Researcher: The target is a bacterial S-adenosylmethionine decarboxylase proenzyme: MGKTQKNVGRHIVADLWGCNSEYLDDVSIVQEFMNNAARAANATVLNSVFHTFLPHGVSGAVIIAESHLAIHTWSELCLASIDIYTCGDKADPWKAFNYLKDAFQSKKHTVTELKRGIFEADENFDLQKNYKEQISG

The starting nanobody, numbered sequentially, is: QLQLVESGGGLVQAGGSMRLSCAASRNIGLFTMGWHRQAPGKQRELVAKILASVPDYADSVKGRFTISRDNTKNTVYLQMNSLKVEDTAVYYCAAYDYADNKDYWGQGTQVTVSS

Computed backbone of the complex, before any changes:
Amino acid sequence: MGKTQKNVGRHIVADLWGCNSEYLDDVSIVQEFMNNAARAANATVLNSVFHTFLPHGVSGAVIIAESHLAIHTWSELCLASIDIYTCGDKADPWKAFNYLKDAFQSKKHTVTELKRGIFEADENFDLQKNYKEQISG
Amino acid sequence: QLQLVESGGGLVQAGGSMRLSCAASRNIGLFTMGWHRQAPGKQRELVAKILASVPDYADSVKGRFTISRDNTKNTVYLQMNSLKVEDTAVYYCAAYDYADNKDYWGQGTQVTVSS
């Protein structure tokens, strides 16, 4: 049998607790840390957008060639909820997670990795090159 | 695999200023960079650290010392103003690499503050 289960991407969903609340309320710091986390994952940053809420909180996303990172902060709870979704073999979402955990000075966290886009393919299938050309075959 | 070389230390009178430099052998943009010091007979202590553009200081140096970095030169600086005799120590540059979970240390540079 030449078929095996493949996945398009890896998606880390995490809550960082006990973070530095001043950092979580500062959109410039959150943006800088999120962009750097993407780079730590060996991802290619394309664009990012961040928004400050009243009275507290920052929400934002970083668009990468490999998918995205997202965050929402509750500075009053010292909490950052993050998503790190990467595709391909180049990017490692755990490096972005470790960067953000340390950058926000998180004291504890919950974290789960989800496999995304699960499908069956031939063992030699190369998603990046053969996806469209895995032709009805 | 990362080498750190400190410079800029020496003798200075109390109340004076001094700037330390730490040259890194490769890109440090994603590292937490820091300065530690060890006075004679004392344990090494953190003086300042910087992650990206966000600095953090020991209470004993707040308002007197400034850490900064120039990623284009792979260099970290410690500007020390209003120096006190108790600032006398060997100052070490340090780096933390989250990818390798490793600390890197320089050989240190002596700072001596005379009254």
């Amino acid at each position: 049998m030449g078929k095996t289960q493949k996945n398009v991407g890896r998606h880390i969903v995490a809550d960082l607790w006990g973070c530095n609340s001043e950092y979580l309320d500062d959109v410039s710091i959150v943006q800088e840390f999120m962009n750097n986390a993407a780079r730590a994952a060996n991802a290619t940053v394309l664009n990012s957008v961040f928004h400050t809420f009243l009275p507290h909180g920052v929400s934002g996303a970083v668009i990468i060639a490999e998918s995205h990172l997202a965050i929402h902060t509750w500075s009053e709870l010292c909490l950052a909820s993050i998503d790190i979704y990467t595709c391909g073999d180049k990017a490692d979402p755990w490096k972005a997670f470790n960067y953000l955990k340390d950058a926000f000075q998180s004291k504890k966290h919950t974290v789960t990795e989800l496999k995304r886009g699960i499908f069956e393919a031939d063992e030699n299938f190369d998603l990046q090159k053969n996806y469209k050309e895995q032709i009805s075959g | 695999q990362l080498q750190l070389v400190e410079s800029g230390g020496g003798l200075v009178q109390a109340g004076g200023s001094m700037r330390l430099s730490c040259a890194a052998s490769r890109n440090i943009g994603l590292f937490t960079m820091g300065w530690h010091r060890q006075a004679p007979g004392k344990q090494r202590e953190l003086v300042a650290k910087i992650l990206a553009s966000v600095p953090d200081y020991a209470d004993s140096v707040k308002g007197r010392f400034t850490i900064s970095r120039d990623n284009t030169k792979n260099t970290v600086y410690l500007q020390m103003n209003s120096l006190k005799v108790e600032d006398t120590a060997v100052y070490y540059c340090a780096a933390y690499d989250y990818a390798d979970n490793k600390d890197y240390w320089g050989q240190g540079t002596q700072v001596t503050v005379s009254s």

Modeller: Every structure and outcome here is computed, not measured.

Researcher: Is mutating the binder's leucine 30 to valine and alanine 99 to leucine an upgrade?

Modeller: Leu30, in CDR1, rests against target Asn36, Arg39 and Ala40; Ala99, in CDR3, meets target Lys95. The prediction is a large downgrade, with no reliable pose. Valine may lack reach, or leucine may crowd Lys95.

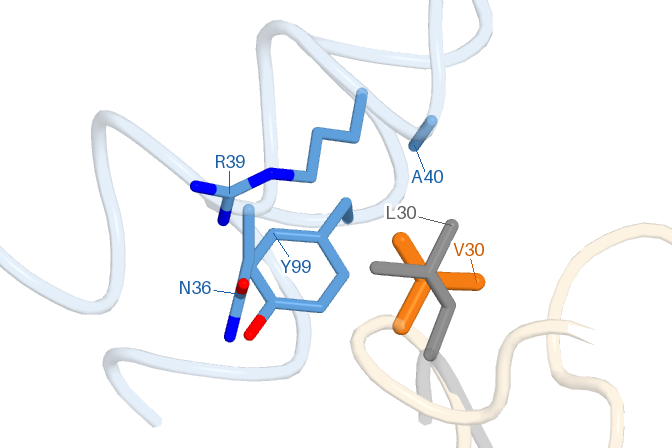
Leucine 30 to valine, with the old side chain gray, the new orange, and target Asn36, Arg39 and Ala40 blue. Each close-up shows one of several predicted models, with close polar atoms joined by dashes; the text follows the consensus of the predictions, so the two can differ.

Researcher: Does leucine 30 to glutamine with aspartate 56 to leucine make a better binder?

Modeller: Leu30 covers that same helical patch, while Asp56, in CDR2, grazes target Gln105. The model predicts a poorer binder and cannot place it confidently. Glutamine may be too polar, though either mutation could be responsible.

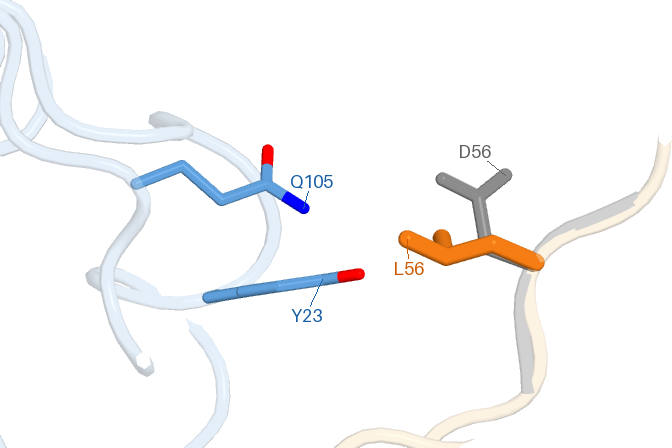
Aspartate 56 to leucine, overlaid on the earlier pose near target Tyr23 and Gln105.

Researcher: Would leucine 30 to isoleucine with aspartate 56 to lysine make it stickier?

Modeller: These replace the same helix contact and glancing touch. The design is predicted to be far less sticky, and its pose is uncertain. Isoleucine stays hydrophobic, so its branching or the charge reversal at 56 may be the trouble.

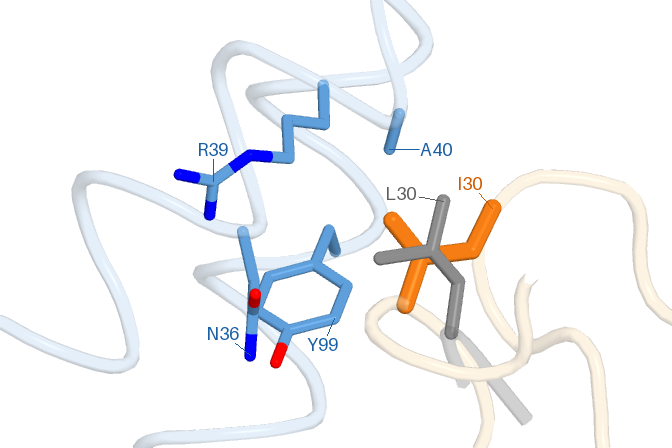
Leucine 30 to isoleucine beside target Asn36, Arg39 and Ala40.

Researcher: What's valine 54 to glutamine likely to do?

Modeller: Val54, in CDR2, lies against target Tyr23, Ile29 and Phe33. Predicted binding improves greatly, making this the best design so far. Gln54 keeps those partners. Binder Leu51 trades target Phe33 for Asp102, Ala52 gains target Phe33, and Tyr98 gains target Asn98, although Ser53 loses its backbone hydrogen bond to target Glu32. The longer, flexible side chain may let its neighbours settle differently.

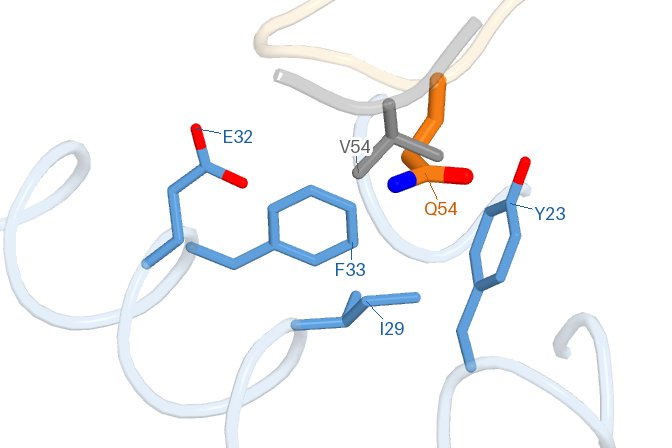
Valine 54 to glutamine among target Tyr23, Ile29 and Phe33.

Researcher: With Gln54 kept, is glycine 29 to phenylalanine plus tyrosine 98 to threonine an upgrade?

Modeller: Gly29, in CDR1, has no steady contact. Tyr98, in CDR3, lies along target Asn98, Tyr99 and Asp102, hydrogen-bonding to the last. It is a large predicted downgrade. Phe29 reaches target Asn36, but Thr98 retains only packing against Asp102, suggesting the lost ring and hydrogen bond are costly.

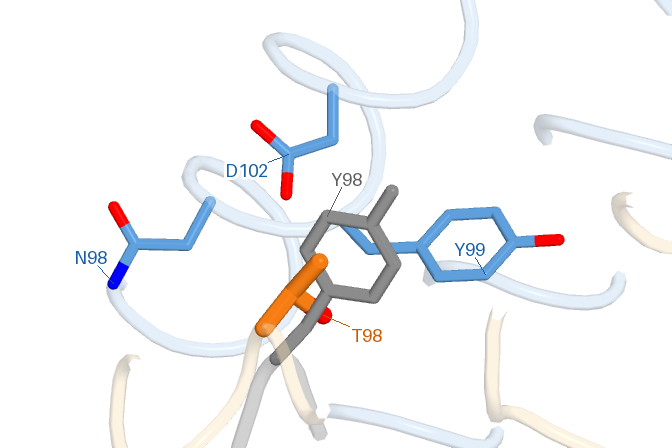
Tyrosine 98 to threonine near target Asn98, Tyr99 and Asp102, with the old binder overlaid on the new pose.

Researcher: Does aspartate 56 to tryptophan with alanine 99 to tyrosine give a better binder?

Modeller: Asp56 skims target Gln105, and Ala99 makes a backbone hydrogen bond to target Lys95. The modelled binder is poorer. Both contacts survive and the new tyrosine adds target Asn42, so contacts don't explain the decline.

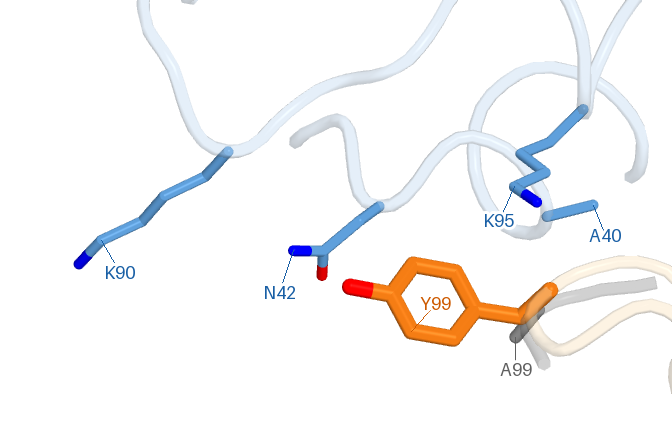
Alanine 99 to tyrosine near target Asn42 and Lys95.

Researcher: Would glycine 29 to alanine with leucine 51 to isoleucine be stickier?

Modeller: Gly29 has no regular partner; Leu51, in CDR2, meets target Tyr99, Asp102 and Ala103. It is predicted to be stickier, and both mutations carry forward. Contacts are unchanged. Either might stiffen its loop, but their effects can't be separated.

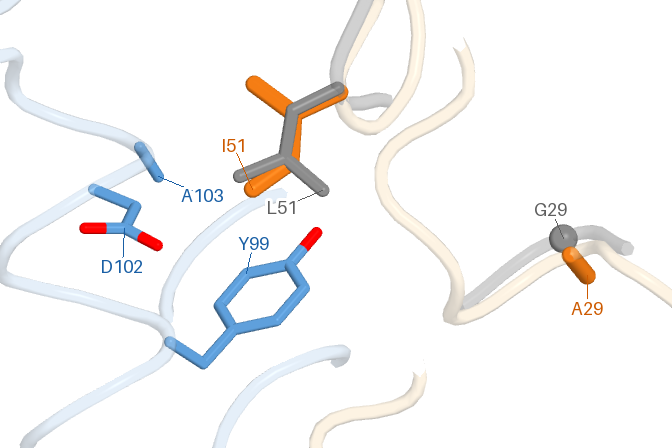
Leucine 51 to isoleucine and glycine 29 to alanine, with target Tyr99, Asp102 and Ala103.

Researcher: What's tyrosine 96 to arginine likely to do?

Modeller: Tyr96, in CDR3, makes no lasting target contact. The mutation diminishes predicted binding. Arg96 makes none either, but binder Ile51 and Tyr98 both lose target Tyr99 as contacts rearrange. Tyr96 may support the loops indirectly.

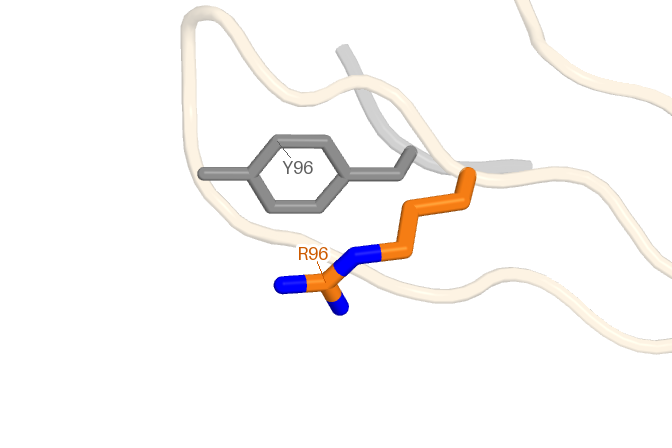
Tyrosine 96 to arginine, with no target residue close enough to draw.

Researcher: Is alanine 52 to histidine with proline 55 to phenylalanine an upgrade?

Modeller: In CDR2, Ala52 nestles against target Glu32 and Phe33, and Pro55 brushes target Tyr23. The model gives a large downgrade and no dependable pose. Histidine may not fit, or the loop may need proline's rigidity.

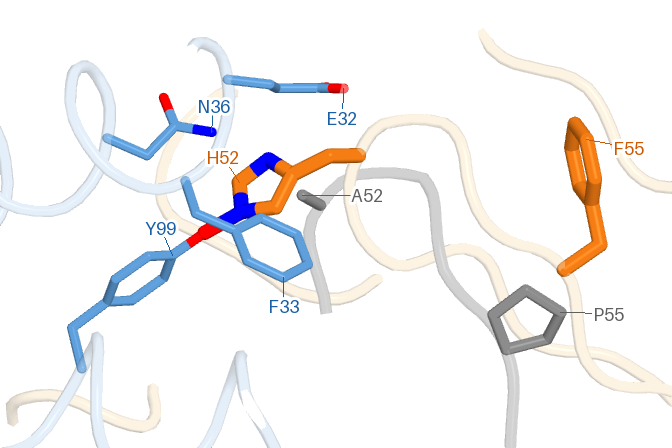
Alanine 52 to histidine and proline 55 to phenylalanine, with target Glu32 and Phe33.

Researcher: Does serine 53 to alanine make a better binder?

Modeller: Ser53, in CDR2, hydrogen-bonds to target Glu32. The prediction is a far poorer binder. Ala53 hardly reaches Glu32, and since only a hydroxyl is removed, that bond probably matters greatly.

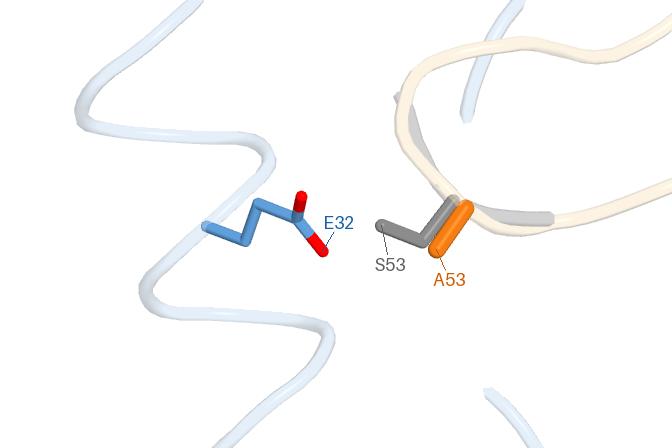
Serine 53 to alanine beside target Glu32.

Researcher: Would isoleucine 51 to glycine with alanine 52 to leucine be stickier?

Modeller: Ile51 contacts target Tyr99, Asp102 and Ala103; Ala52 contacts target Glu32 and Phe33. It is modelled as far less sticky, without a trustworthy pose. Glycine removes hydrophobic packing, while leucine may overfill a tight space.

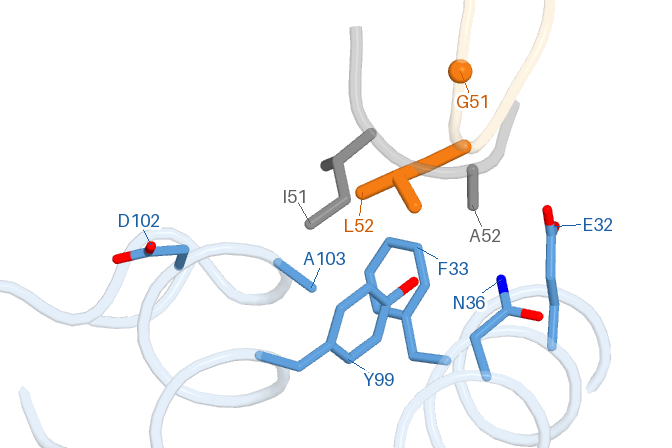
Isoleucine 51 to glycine and alanine 52 to leucine, with target Glu32, Phe33, Tyr99 and Ala103.

Researcher: What are leucine 30 to tyrosine and serine 53 to threonine likely to do?

Modeller: Leu30 now touches target Asn36 and Arg39, and Ser53 bonds to target Glu32. Predicted binding falls sharply. Tyr30 adds target Ala40, but Thr53 loses the hydrogen bond. Its extra methyl may misalign the hydroxyl, though tyrosine's bulk could also contribute.

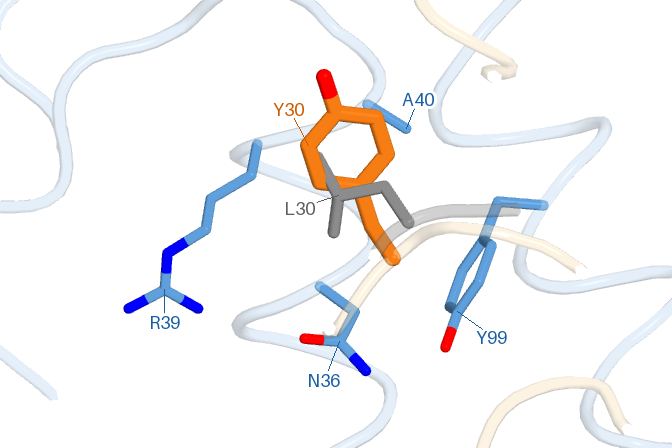
Leucine 30 to tyrosine beside target Asn36, Arg39 and Ala40.

Researcher: Is glutamine 54 to threonine with asparagine 101 to aspartate an upgrade?

Modeller: Gln54 touches target Tyr23, Ile29 and Phe33; Asn101, in CDR3, grazes target Asn98. It is a predicted upgrade, and both mutations are kept. Thr54 gives up Phe33 and Asp101 has no steady partner. Binder Ile51 trades target Tyr99 for Phe33, Ser53 regains its backbone bond, and Tyr98 gains target Ala103 while losing target Asn98 and its hydrogen bond to Asp102. Either mutation may help reseat the loops.

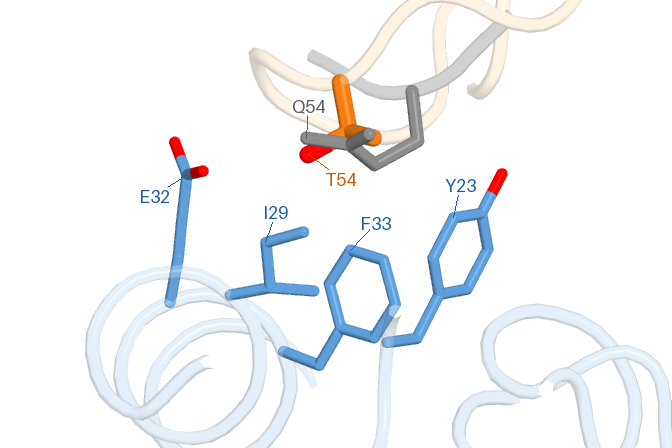
Glutamine 54 to threonine among target Tyr23, Ile29 and Phe33.

Researcher: Does threonine 32 to serine with threonine 54 to valine beat the best design so far?

Modeller: Thr32, in CDR1, lacks a steady contact; Thr54 meets target Tyr23 and Ile29. The designs are predicted to be on par, so both threonines stay. Ser32 brushes target Asp102, Val54 adds target Phe33, and binder Lys49 forms a salt bridge with Asp102. Lost CDR3 contacts may offset these gains.

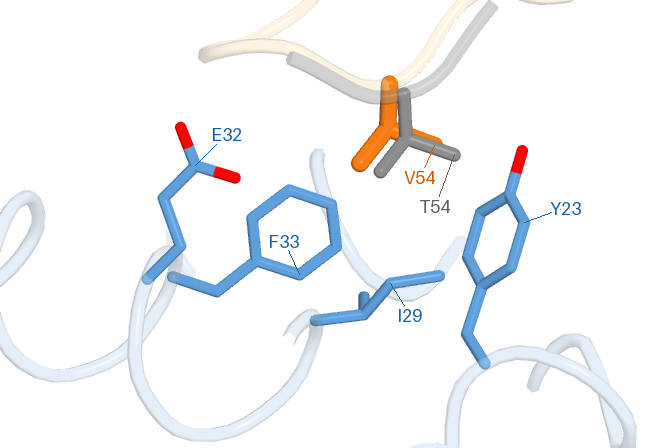
Threonine 54 to valine among target Tyr23, Ile29 and Phe33.

Researcher: Would lysine 49 to aspartate with isoleucine 51 to tryptophan be stickier?

Modeller: Lys49, in CDR2, skims target Gln105; Ile51 now sits against target Tyr23, Phe33 and Ala103. It is expected to be far less sticky, with no settled pose. Tryptophan may be too large, or aspartate may repel target Asp102.

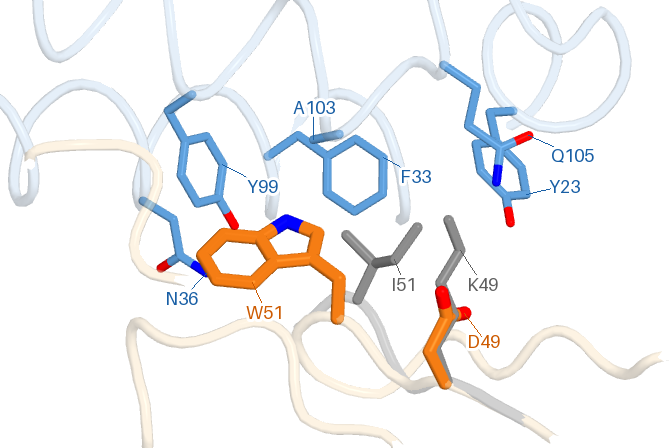
Isoleucine 51 to tryptophan and lysine 49 to aspartate, overlaid on the earlier pose near target Tyr23, Phe33, Ala103 and Gln105.

Researcher: What are isoleucine 51 to threonine and aspartate 56 to arginine likely to do?

Modeller: Ile51 occupies that hydrophobic patch, and Asp56 now hydrogen-bonds to target Gln105. Computed binding drops steeply. The pose shifts: Thr51 meets target Tyr99, Asp102 and Ala103, Arg56 only grazes Gln105, and binder Ser53 loses both bonds to target Glu32. Either mutation may unseat CDR2.

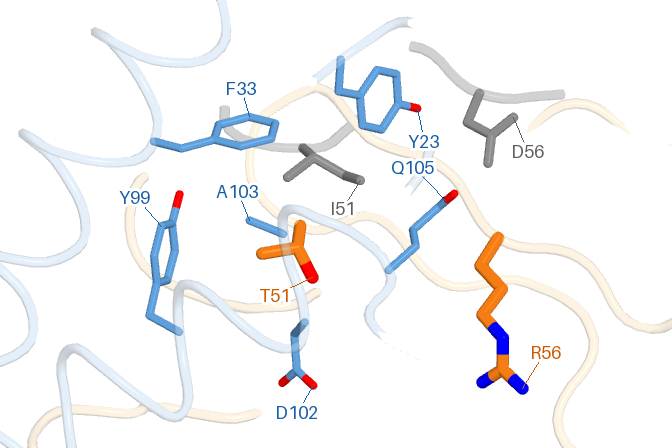
Isoleucine 51 to threonine and aspartate 56 to arginine, with target Phe33, Tyr99, Ala103 and Gln105.

Researcher: Is alanine 99 to tyrosine with aspartate 100 to lysine an upgrade?

Modeller: In CDR3, Ala99 touches target Lys95 and makes a backbone hydrogen bond to target Asn98, while Asp100 forms a salt bridge with Lys95. It is a large predicted downgrade. The new tyrosine still touches Lys95, but the bond and bridge vanish. Lys100 may be repelled, though the tyrosine could share the blame.

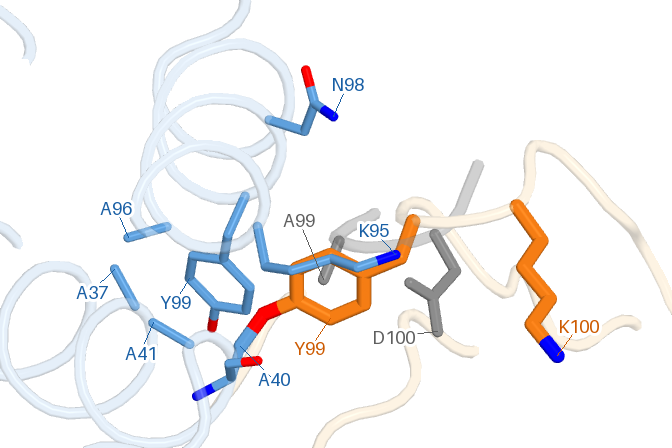
Alanine 99 to tyrosine and aspartate 100 to lysine, with target Lys95 and Asn98.

Researcher: Which design is best overall?

Modeller: The one carrying glycine 29 to alanine, leucine 51 to isoleucine, valine 54 to threonine and asparagine 101 to aspartate. It has a confidently modelled interface and is predicted to bind far better than the start: QLQLVESGGGLVQAGGSMRLSCAASRNIALFTMGWHRQAPGKQRELVAKIIASTPDYADSVKGRFTISRDNTKNTVYLQMNSLKVEDTAVYYCAAYDYADDKDYWGQGTQVTVSS

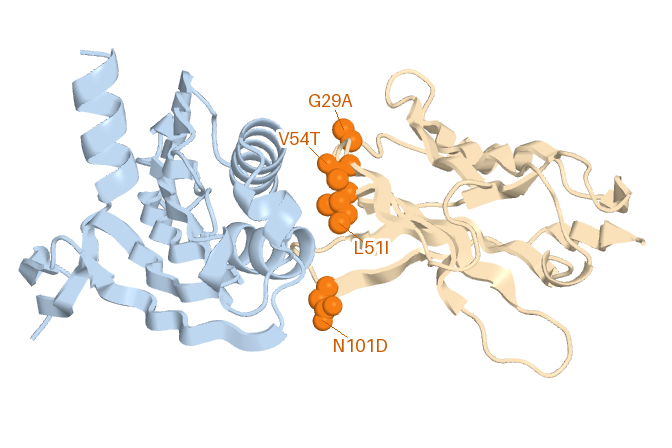
The final complex, with the target pale blue, the binder pale orange and mutated side chains as orange spheres.

Researcher: What does this target want from a binder?

Modeller: The predictions favor a closely fitted CDR2: a medium hydrophobic residue at 51 against target Tyr23, Phe33 and Ala103, a small one at 52, and serine at 53 bonding to target Glu32. Glutamine or threonine suits 54, though valine keeps pace alongside Ser32. Elsewhere they favor Leu30 against target Asn36 and Arg39, Asp56 by target Gln105, aromatic Tyr98 against target Tyr99 and Asp102, and acidic Asp100 opposite target Lys95.

They disfavor removing the binder's Ser53 hydroxyl or putting arginine at 96. Less certainly, because those mutations come in pairs, they disfavor replacing Leu30 or Tyr98, shrinking 51, adding bulk at 51, 52 or 99, and reversing the charge at 49, 56 or 100.